Side-chain swaps in a nanobody against a Dyadobacter DUF4406 protein

The target is a DUF4406 domain-containing protein from Dyadobacter.

Target sequence: MKKIYISGKITGVPIEQARAKFAEAERILMCSGMDPVNPMKNGLPETASWKEHMVEDIEMLLDCQAILMLSCWRTSKGAKIKKAIAEQMGMEILTFKERNIDQKNSGAIRQS

Starting nanobody, numbered sequentially along the chain: QVQLVESGGGLVQAGGSLRLSCAVSGRTSDIYIVGWFRQAPGKEREFVATIKWSNGRTLYADSVKGRFTISRDTAKNMVFLQMNSLKIEDTALYYCAVLEKRGPGAFTIPESYNYWGQGTQVTVSS

Computed backbone of the complex, before any changes:
Amino acid sequence: MKKIYISGKITGVPIEQARAKFAEAERILMCSGMDPVNPMKNGLPETASWKEHMVEDIEMLLDCQAILMLSCWRTSKGAKIKKAIAEQMGMEILTFKERNIDQKNSGAIRQS
Amino acid sequence: QVQLVESGGGLVQAGGSLRLSCAVSGRTSDIYIVGWFRQAPGKEREFVATIKWSNGRTLYADSVKGRFTISRDTAKNMVFLQMNSLKIEDTALYYCAVLEKRGPGAFTIPESYNYWGQGTQVTVSS
């Protein structure tokens, strides 16, 4: 099963909101027959530093074949760094943007 | 199953050093993380240090950073805790514990761990 690292903004987002975004991406990937890797589940305590999180998360990323960039990644230094690593490692870069191309005339932004 | 036996505890003066050992036996192919925890009388069991079995990466409690070093010998299935600059506050029963697989819990929470040793007493005197 293909391992897909989920990358997006965590720092500066209410923790439960971040958990929900990453859990939704996790569910979508599992329904698509993929193996999601969710950094919100990296096992570190909530008091761990940004550096400690980055080290653990990069280790998790390097075990994956692809990275999924959530729409919030552009405002996240950590997500930008992980995208750059994934690019240099030749990983596939994925998004959910295809659903936002549907012809429904809606003002809502969709991540799935 | 996995069995854990701690050793190396004892009585030591403040400022001194001790080296704890944890022998891991049984089904050792499933080791993900080995942790050291400690429990002082009347207190809850608290995280001290962890080491990832595969790559040796470590995590320390703030109270022991710079004084304690966790290490492992994968060939002998041993984990060590080198304790330097010991303080009276380090007095506790020290346990090693094994976490077999990444799960939803934090590495610093005792409830995340599958197997525990019986503990070895460390007593730091003034």

All structures and changes in binding described here are computed predictions, unconfirmed by experiment.

1. Swapping the binder's Arg102 to Gln, in CDR3, is expected to hurt. Arginine forms a salt bridge with target Glu56, hydrogen-bonds to the backbone of Asn42 and rests against Met60. Glutamine is shorter and neutral, so lost charge pairing is a plausible cause, but the variant has no reliable pose to inspect. The starting design remains the incumbent, the best so far.

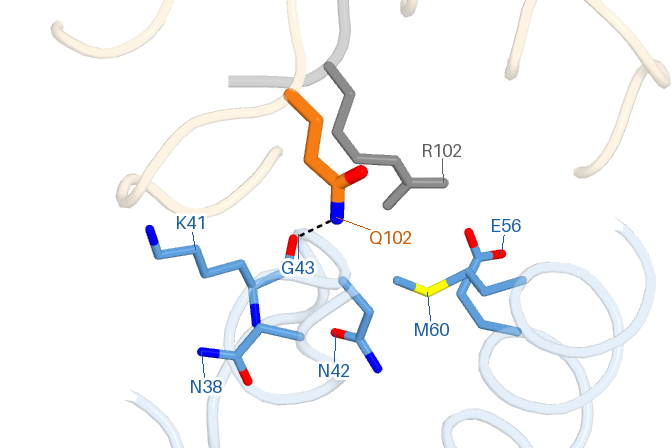
Arg102 to Gln, with the old side chain gray, the new one orange and target residues, including Asn42, Glu56 and Met60, blue. Each close-up shows one of several predicted models, with close polar atoms joined by dashes; a bond that most other predictions lack is treated as absent in the text.

2. With Leu59 to Ser in CDR2 and Phe107 to Thr in CDR3, predicted affinity is lower. In the incumbent, Leu59 touches target Leu44, while Phe107 lies against target Gly43 and shares a backbone hydrogen bond with it. Smaller polar side chains probably give up packing, though the new pose is uncertain. Neither swap is kept.

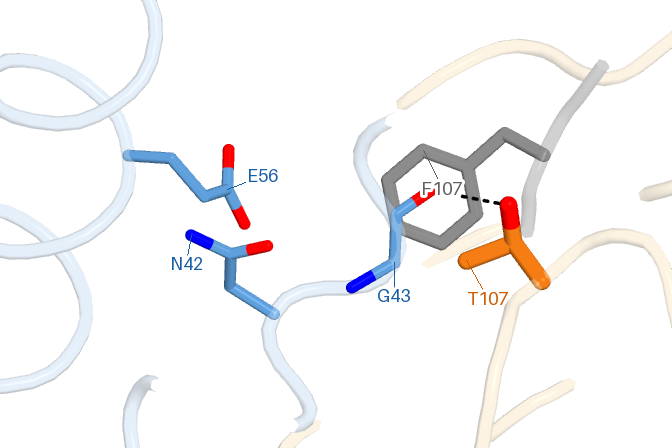
Phe107 to Thr beside target Asn42, Gly43 and Glu56.

3. Pro104 to Asp and Ala106 to Leu, both in CDR3, are together expected to help greatly. Proline has no consistent contact, whereas aspartate sits against target Lys41 and forms a salt bridge with it. Alanine only grazes target Gly43, and leucine extends that light touch to Leu44 and Pro45. Both the charge pair and the added nonpolar surface may contribute. This variant becomes the incumbent.

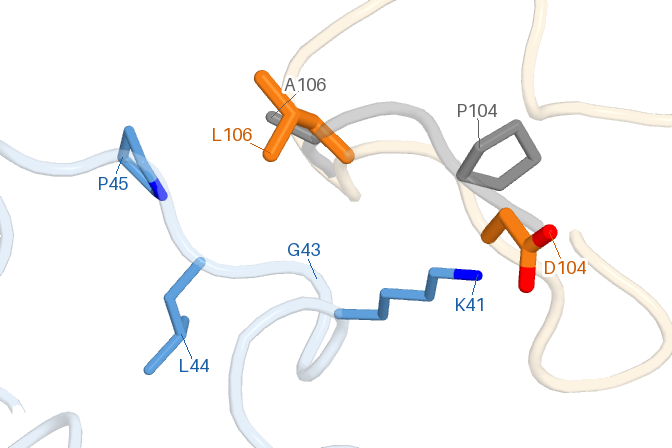
Pro104 to Asp and Ala106 to Leu with target Lys41, Gly43, Leu44 and Pro45.

4. Combining Arg102 to Asn with Asp104 to Glu gives much lower predicted affinity, and the incumbent stays. Asparagine cannot replace the salt bridge to target Glu56, while glutamate keeps the charge suited to target Lys41 on a longer side chain. Without a trustworthy pose, it is unclear which contacts survive.

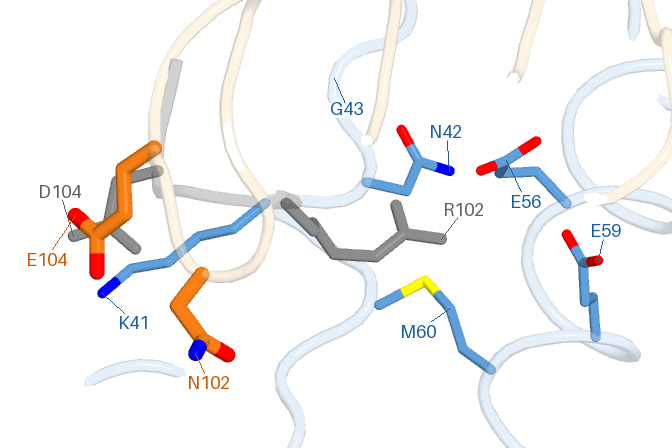
Arg102 to Asn and Asp104 to Glu among target residues including Lys41, Asn42 and Glu56.

5. Predicted affinity is higher with the CDR2 swaps Asn55 to Ile and Leu59 to Tyr. Position 55 trades a hydrogen bond to target Glu59 for a glancing contact. At binder position 59, leucine reaches only target Leu44, but tyrosine also covers Pro45, Ala48 and Glu52. Elsewhere, binder Arg57 gains packing against target Glu56 and Glu59, framework Lys65 forms a salt bridge with target Glu52, and binder Phe107 loses contact with target Leu44. The broad ring is a likely contributor, though it is not tested alone. Both swaps pass into the new incumbent.

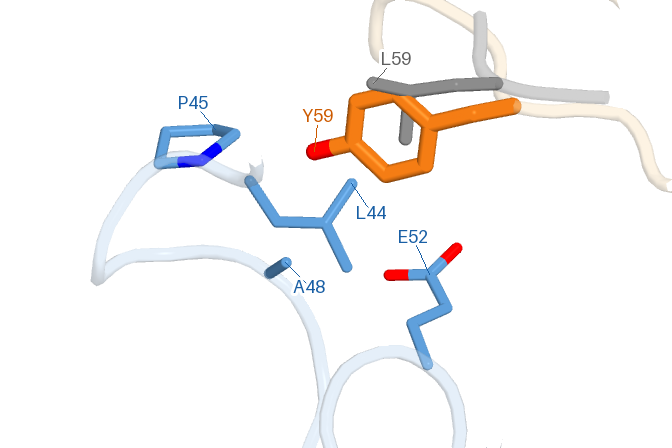
Leu59 to Tyr with target Leu44, Pro45, Ala48 and Glu52.

6. Tyr59 to Met with Phe107 to Thr is expected to hurt badly, and is dropped. Methionine retains only the contact with target Leu44. Threonine hydrogen-bonds to the backbone of target Gly43 but gives up the ring's packing against Asn42, Gly43 and Glu56. Binder Arg57 also loses some packing. Removing both aromatic rings probably leaves too little surface in contact.

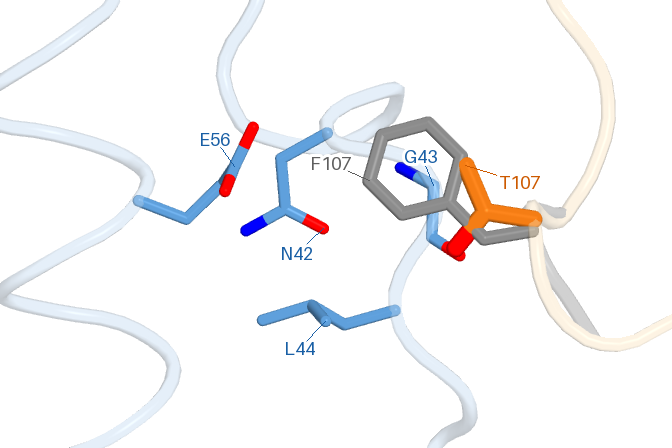
Phe107 to Thr near target Asn42, Gly43, Leu44 and Glu56.

7. A variant carrying Arg57 to Lys in CDR2 and Phe107 to Leu has far lower predicted affinity. In the incumbent, which stands, Arg57 lies against target Val55 and forms salt bridges with both Glu56 and Glu59. Lysine keeps the charge but may span two carboxylates less well, and leucine lacks phenylalanine's flat face. The pose is too uncertain to check either idea.

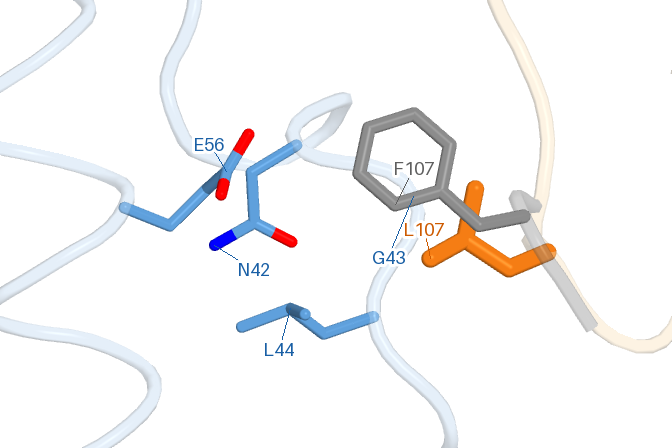
Phe107 to Leu with target Asn42, Gly43, Leu44 and Glu56.

8. Tyr32 to Phe, in CDR1, is expected to help. Tyrosine just brushes target Glu56, and phenylalanine, which lacks the hydroxyl, has no persistent target contact. The contacts do not explain the gain. This variant takes over as the incumbent.

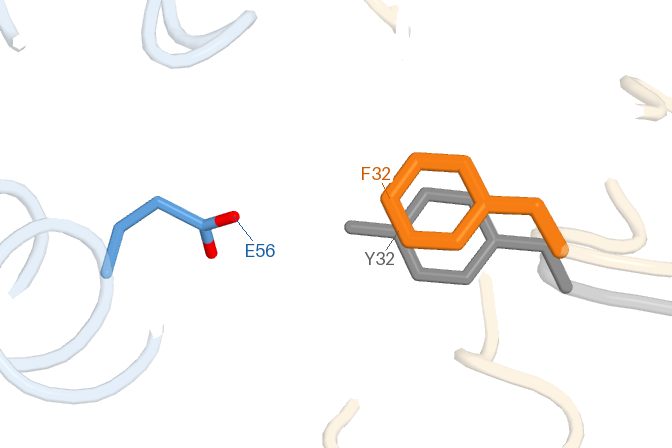
Tyr32 to Phe shown with target Glu56.

9. Arg57 to Met and Leu106 to Phe make predicted affinity much lower, so neither is retained. Methionine still touches target Val55 but loses the salt bridges to Glu56 and Glu59. Phenylalanine spreads over target Gly43, Leu44 and Pro45, where leucine now rests on Leu44 alone. Target Glu59 picks up packing from binder Ile55 and a salt bridge from Arg102. These additions apparently cannot offset the lost charge, although the bulkier ring could carry its own cost.

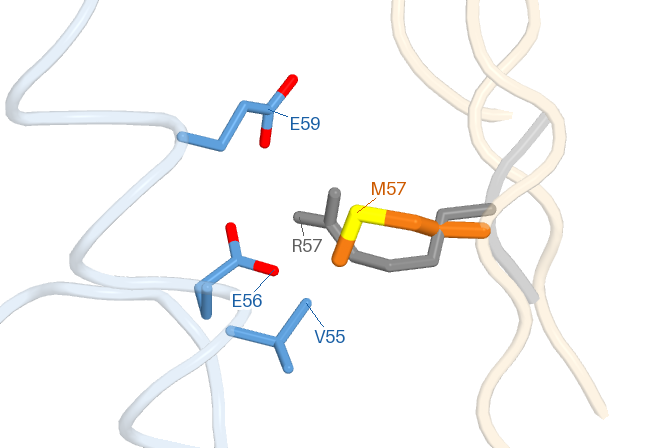
Arg57 to Met beside target Val55, Glu56 and Glu59.

10. On its own, Phe107 to Leu is expected to hurt. Leucine preserves the packing and backbone hydrogen bond with target Gly43 but no longer reaches Glu56. This suggests that the ring's reach matters as well as its hydrophobicity. The incumbent keeps phenylalanine.

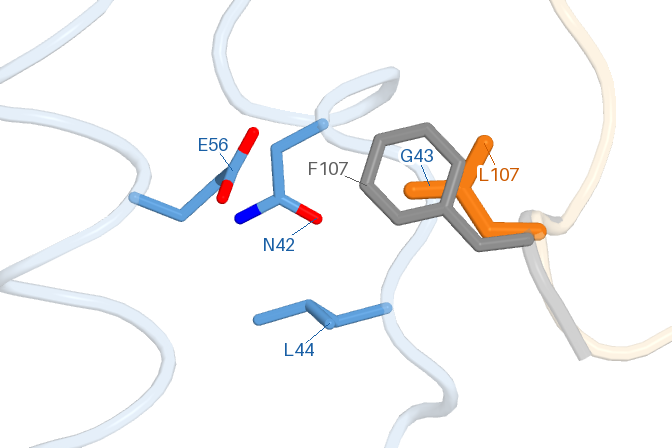
Phe107 to Leu alongside target Asn42, Gly43, Leu44 and Glu56.

11. Predicted affinity is far lower after reverting Leu106 to Ala. Packing against target Leu44 gives way to a faint touch on Gly43. Binder Tyr59 also loses target Ala48, and binder Thr108 loses target Pro45. This single swap isolates the value of leucine, which may both fill space and steady neighbouring contacts. Leu106 stays.

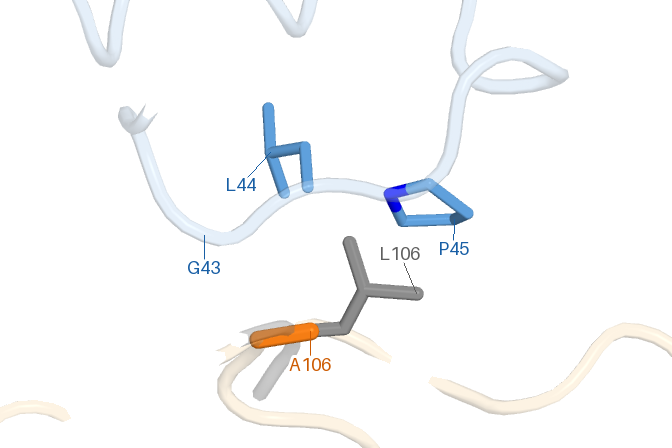
Leu106 to Ala with target Gly43, Leu44 and Pro45.

12. Pairing Ile55 to Arg with Leu106 to Ile is expected to hurt, and the incumbent holds. Arg55 makes fuller contact with target Glu59 and adds a salt bridge to Asp63. Ile106 touches target Gly43 and Pro45 as well as Leu44, while binder Tyr59 loses target Ala48. The mostly richer contacts do not readily explain the result.

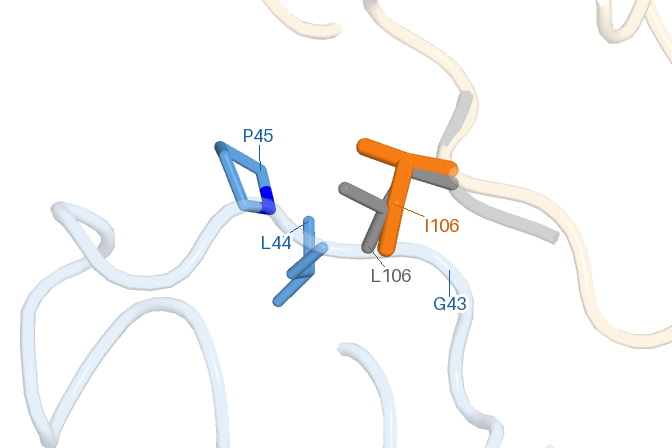
Leu106 to Ile beside target Gly43, Leu44 and Pro45.

13. Arg57 to Trp lowers predicted affinity and is set aside. Tryptophan lies against target Val55 and Glu59 but cannot make arginine's salt bridges to Glu56 and Glu59. Even with binder Arg102 gaining a bridge to target Glu59, bulk seems an incomplete substitute for positive charge at this acidic helix.

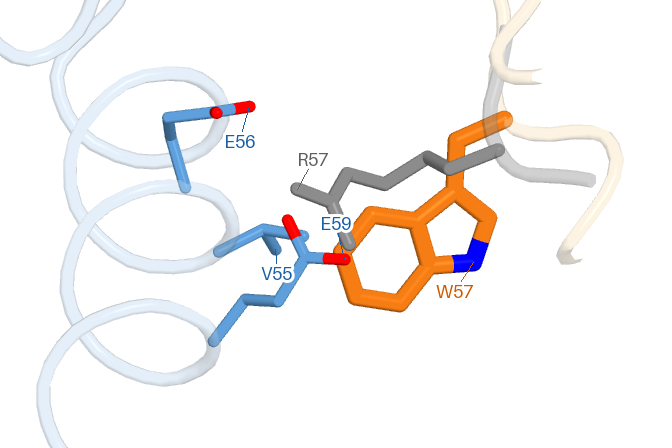
Arg57 to Trp with target Val55, Glu56 and Glu59.

14. Phe107 to Thr alone is expected to hurt severely. Threonine keeps the packing and backbone hydrogen bond with target Gly43 and adds another hydrogen bond there, but loses Glu56. Leucine loses that contact too at a smaller cost, so nonpolar bulk appears worth more here than an extra hydrogen bond. The incumbent is unchanged.

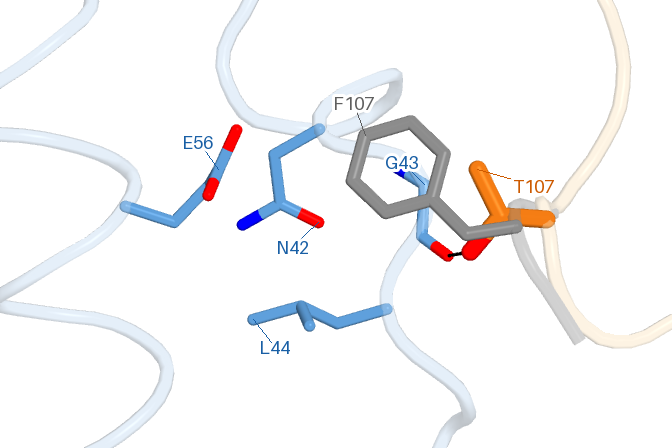
Phe107 to Thr amid target Asn42, Gly43, Leu44 and Glu56.

15. With Gly103 to Thr and Asp104 to Ile in CDR3, predicted affinity is much lower. Position 103 only skims target Lys41 before and after, while position 104 loses its salt bridge and close packing with that lysine. The missing charge pair is a likely cause, but replacing a flexible glycine could also strain the loop. Both swaps are discarded.

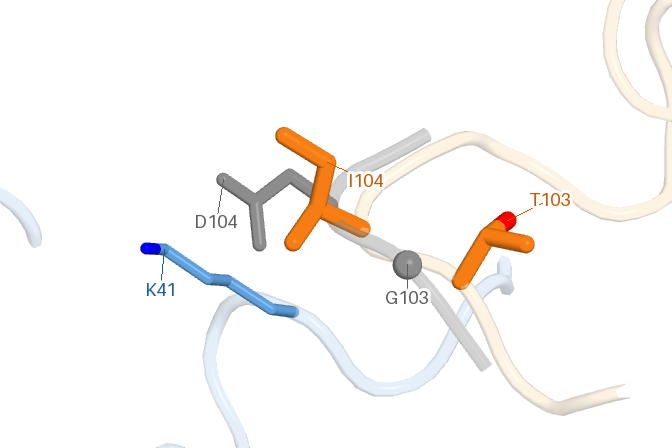
Gly103 to Thr and Asp104 to Ile near target Lys41.

16. Arg102 to Leu plus Asp104 to Tyr is expected to hurt greatly, and is not carried forward. Leucine touches target Gly43 in place of Asn42, Glu56 and Met60. Tyrosine still leans on target Lys41 but forms no salt bridge, and binder Phe107 loses target Glu56. Packing alone seems unable to replace the two charge pairs.

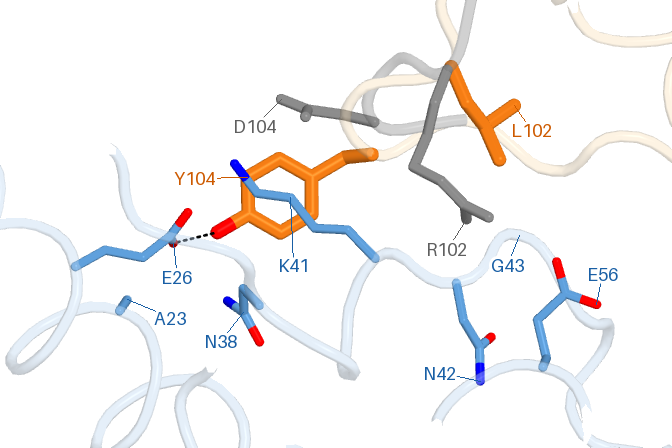
Arg102 to Leu and Asp104 to Tyr with target residues including Lys41, Asn42, Gly43 and Glu56.

17. The swap Arg102 to Thr leaves predicted affinity far lower. Threonine holds no stable target contact, so arginine's links to target Asn42, Glu56 and Met60 all disappear. The position appears to need both length and positive charge, and the incumbent keeps arginine.

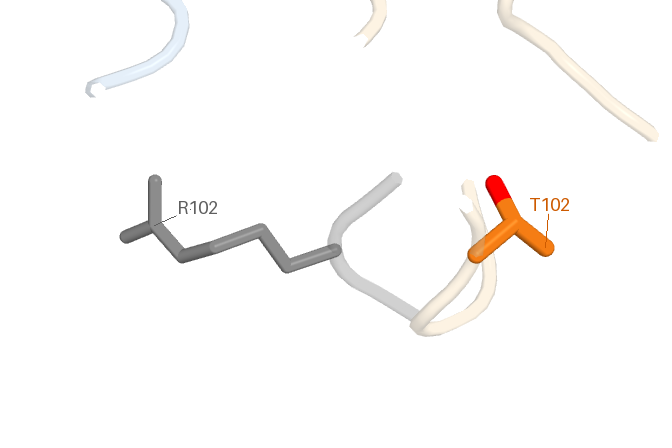
Arg102 to Thr, with the old binder laid onto the new pose and no target residue close enough to draw.

The best design overall is variant 8, whose predicted affinity is far higher than that of the start and whose interface is modelled with confidence. It carries Tyr32 to Phe, Asn55 to Ile, Leu59 to Tyr, Pro104 to Asp and Ala106 to Leu.

Final sequence: QVQLVESGGGLVQAGGSLRLSCAVSGRTSDIFIVGWFRQAPGKEREFVATIKWSIGRTYYADSVKGRFTISRDTAKNMVFLQMNSLKIEDTALYYCAVLEKRGDGLFTIPESYNYWGQGTQVTVSS

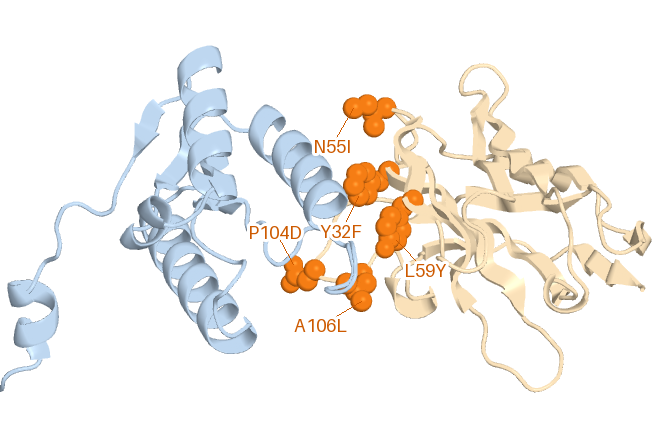
The final complex, with the target pale blue, the binder pale orange and side chains that differ from the start as orange spheres.

Opposite the target's helical Glu56 and Glu59, the predictions favor long, positive side chains. Single swaps support arginine at binder positions 57 and 102, and binder Lys52 bridges the same glutamates but is never varied. Opposite target Lys41, they favor aspartate at binder position 104, although that evidence comes only from paired swaps.

Along the target loop from Gly43 to Ala48, the predictions favor substantial nonpolar surface on the binder: Phe107 against target Gly43, Leu106 against target Leu44 and probably Tyr59 across target Leu44, Pro45 and Ala48. Binder Thr108 touches target Pro45 but is untested. Phe32 is favored for unclear reasons, and the separate effect of Ile55 is unknown.

The predictions argue against neutralizing the binder's salt-bridging residues or shrinking Leu106 and Phe107. They also caution against choosing a swap merely because it adds contacts, since variants can gain a hydrogen bond, a salt bridge or more packing and still have lower predicted affinity.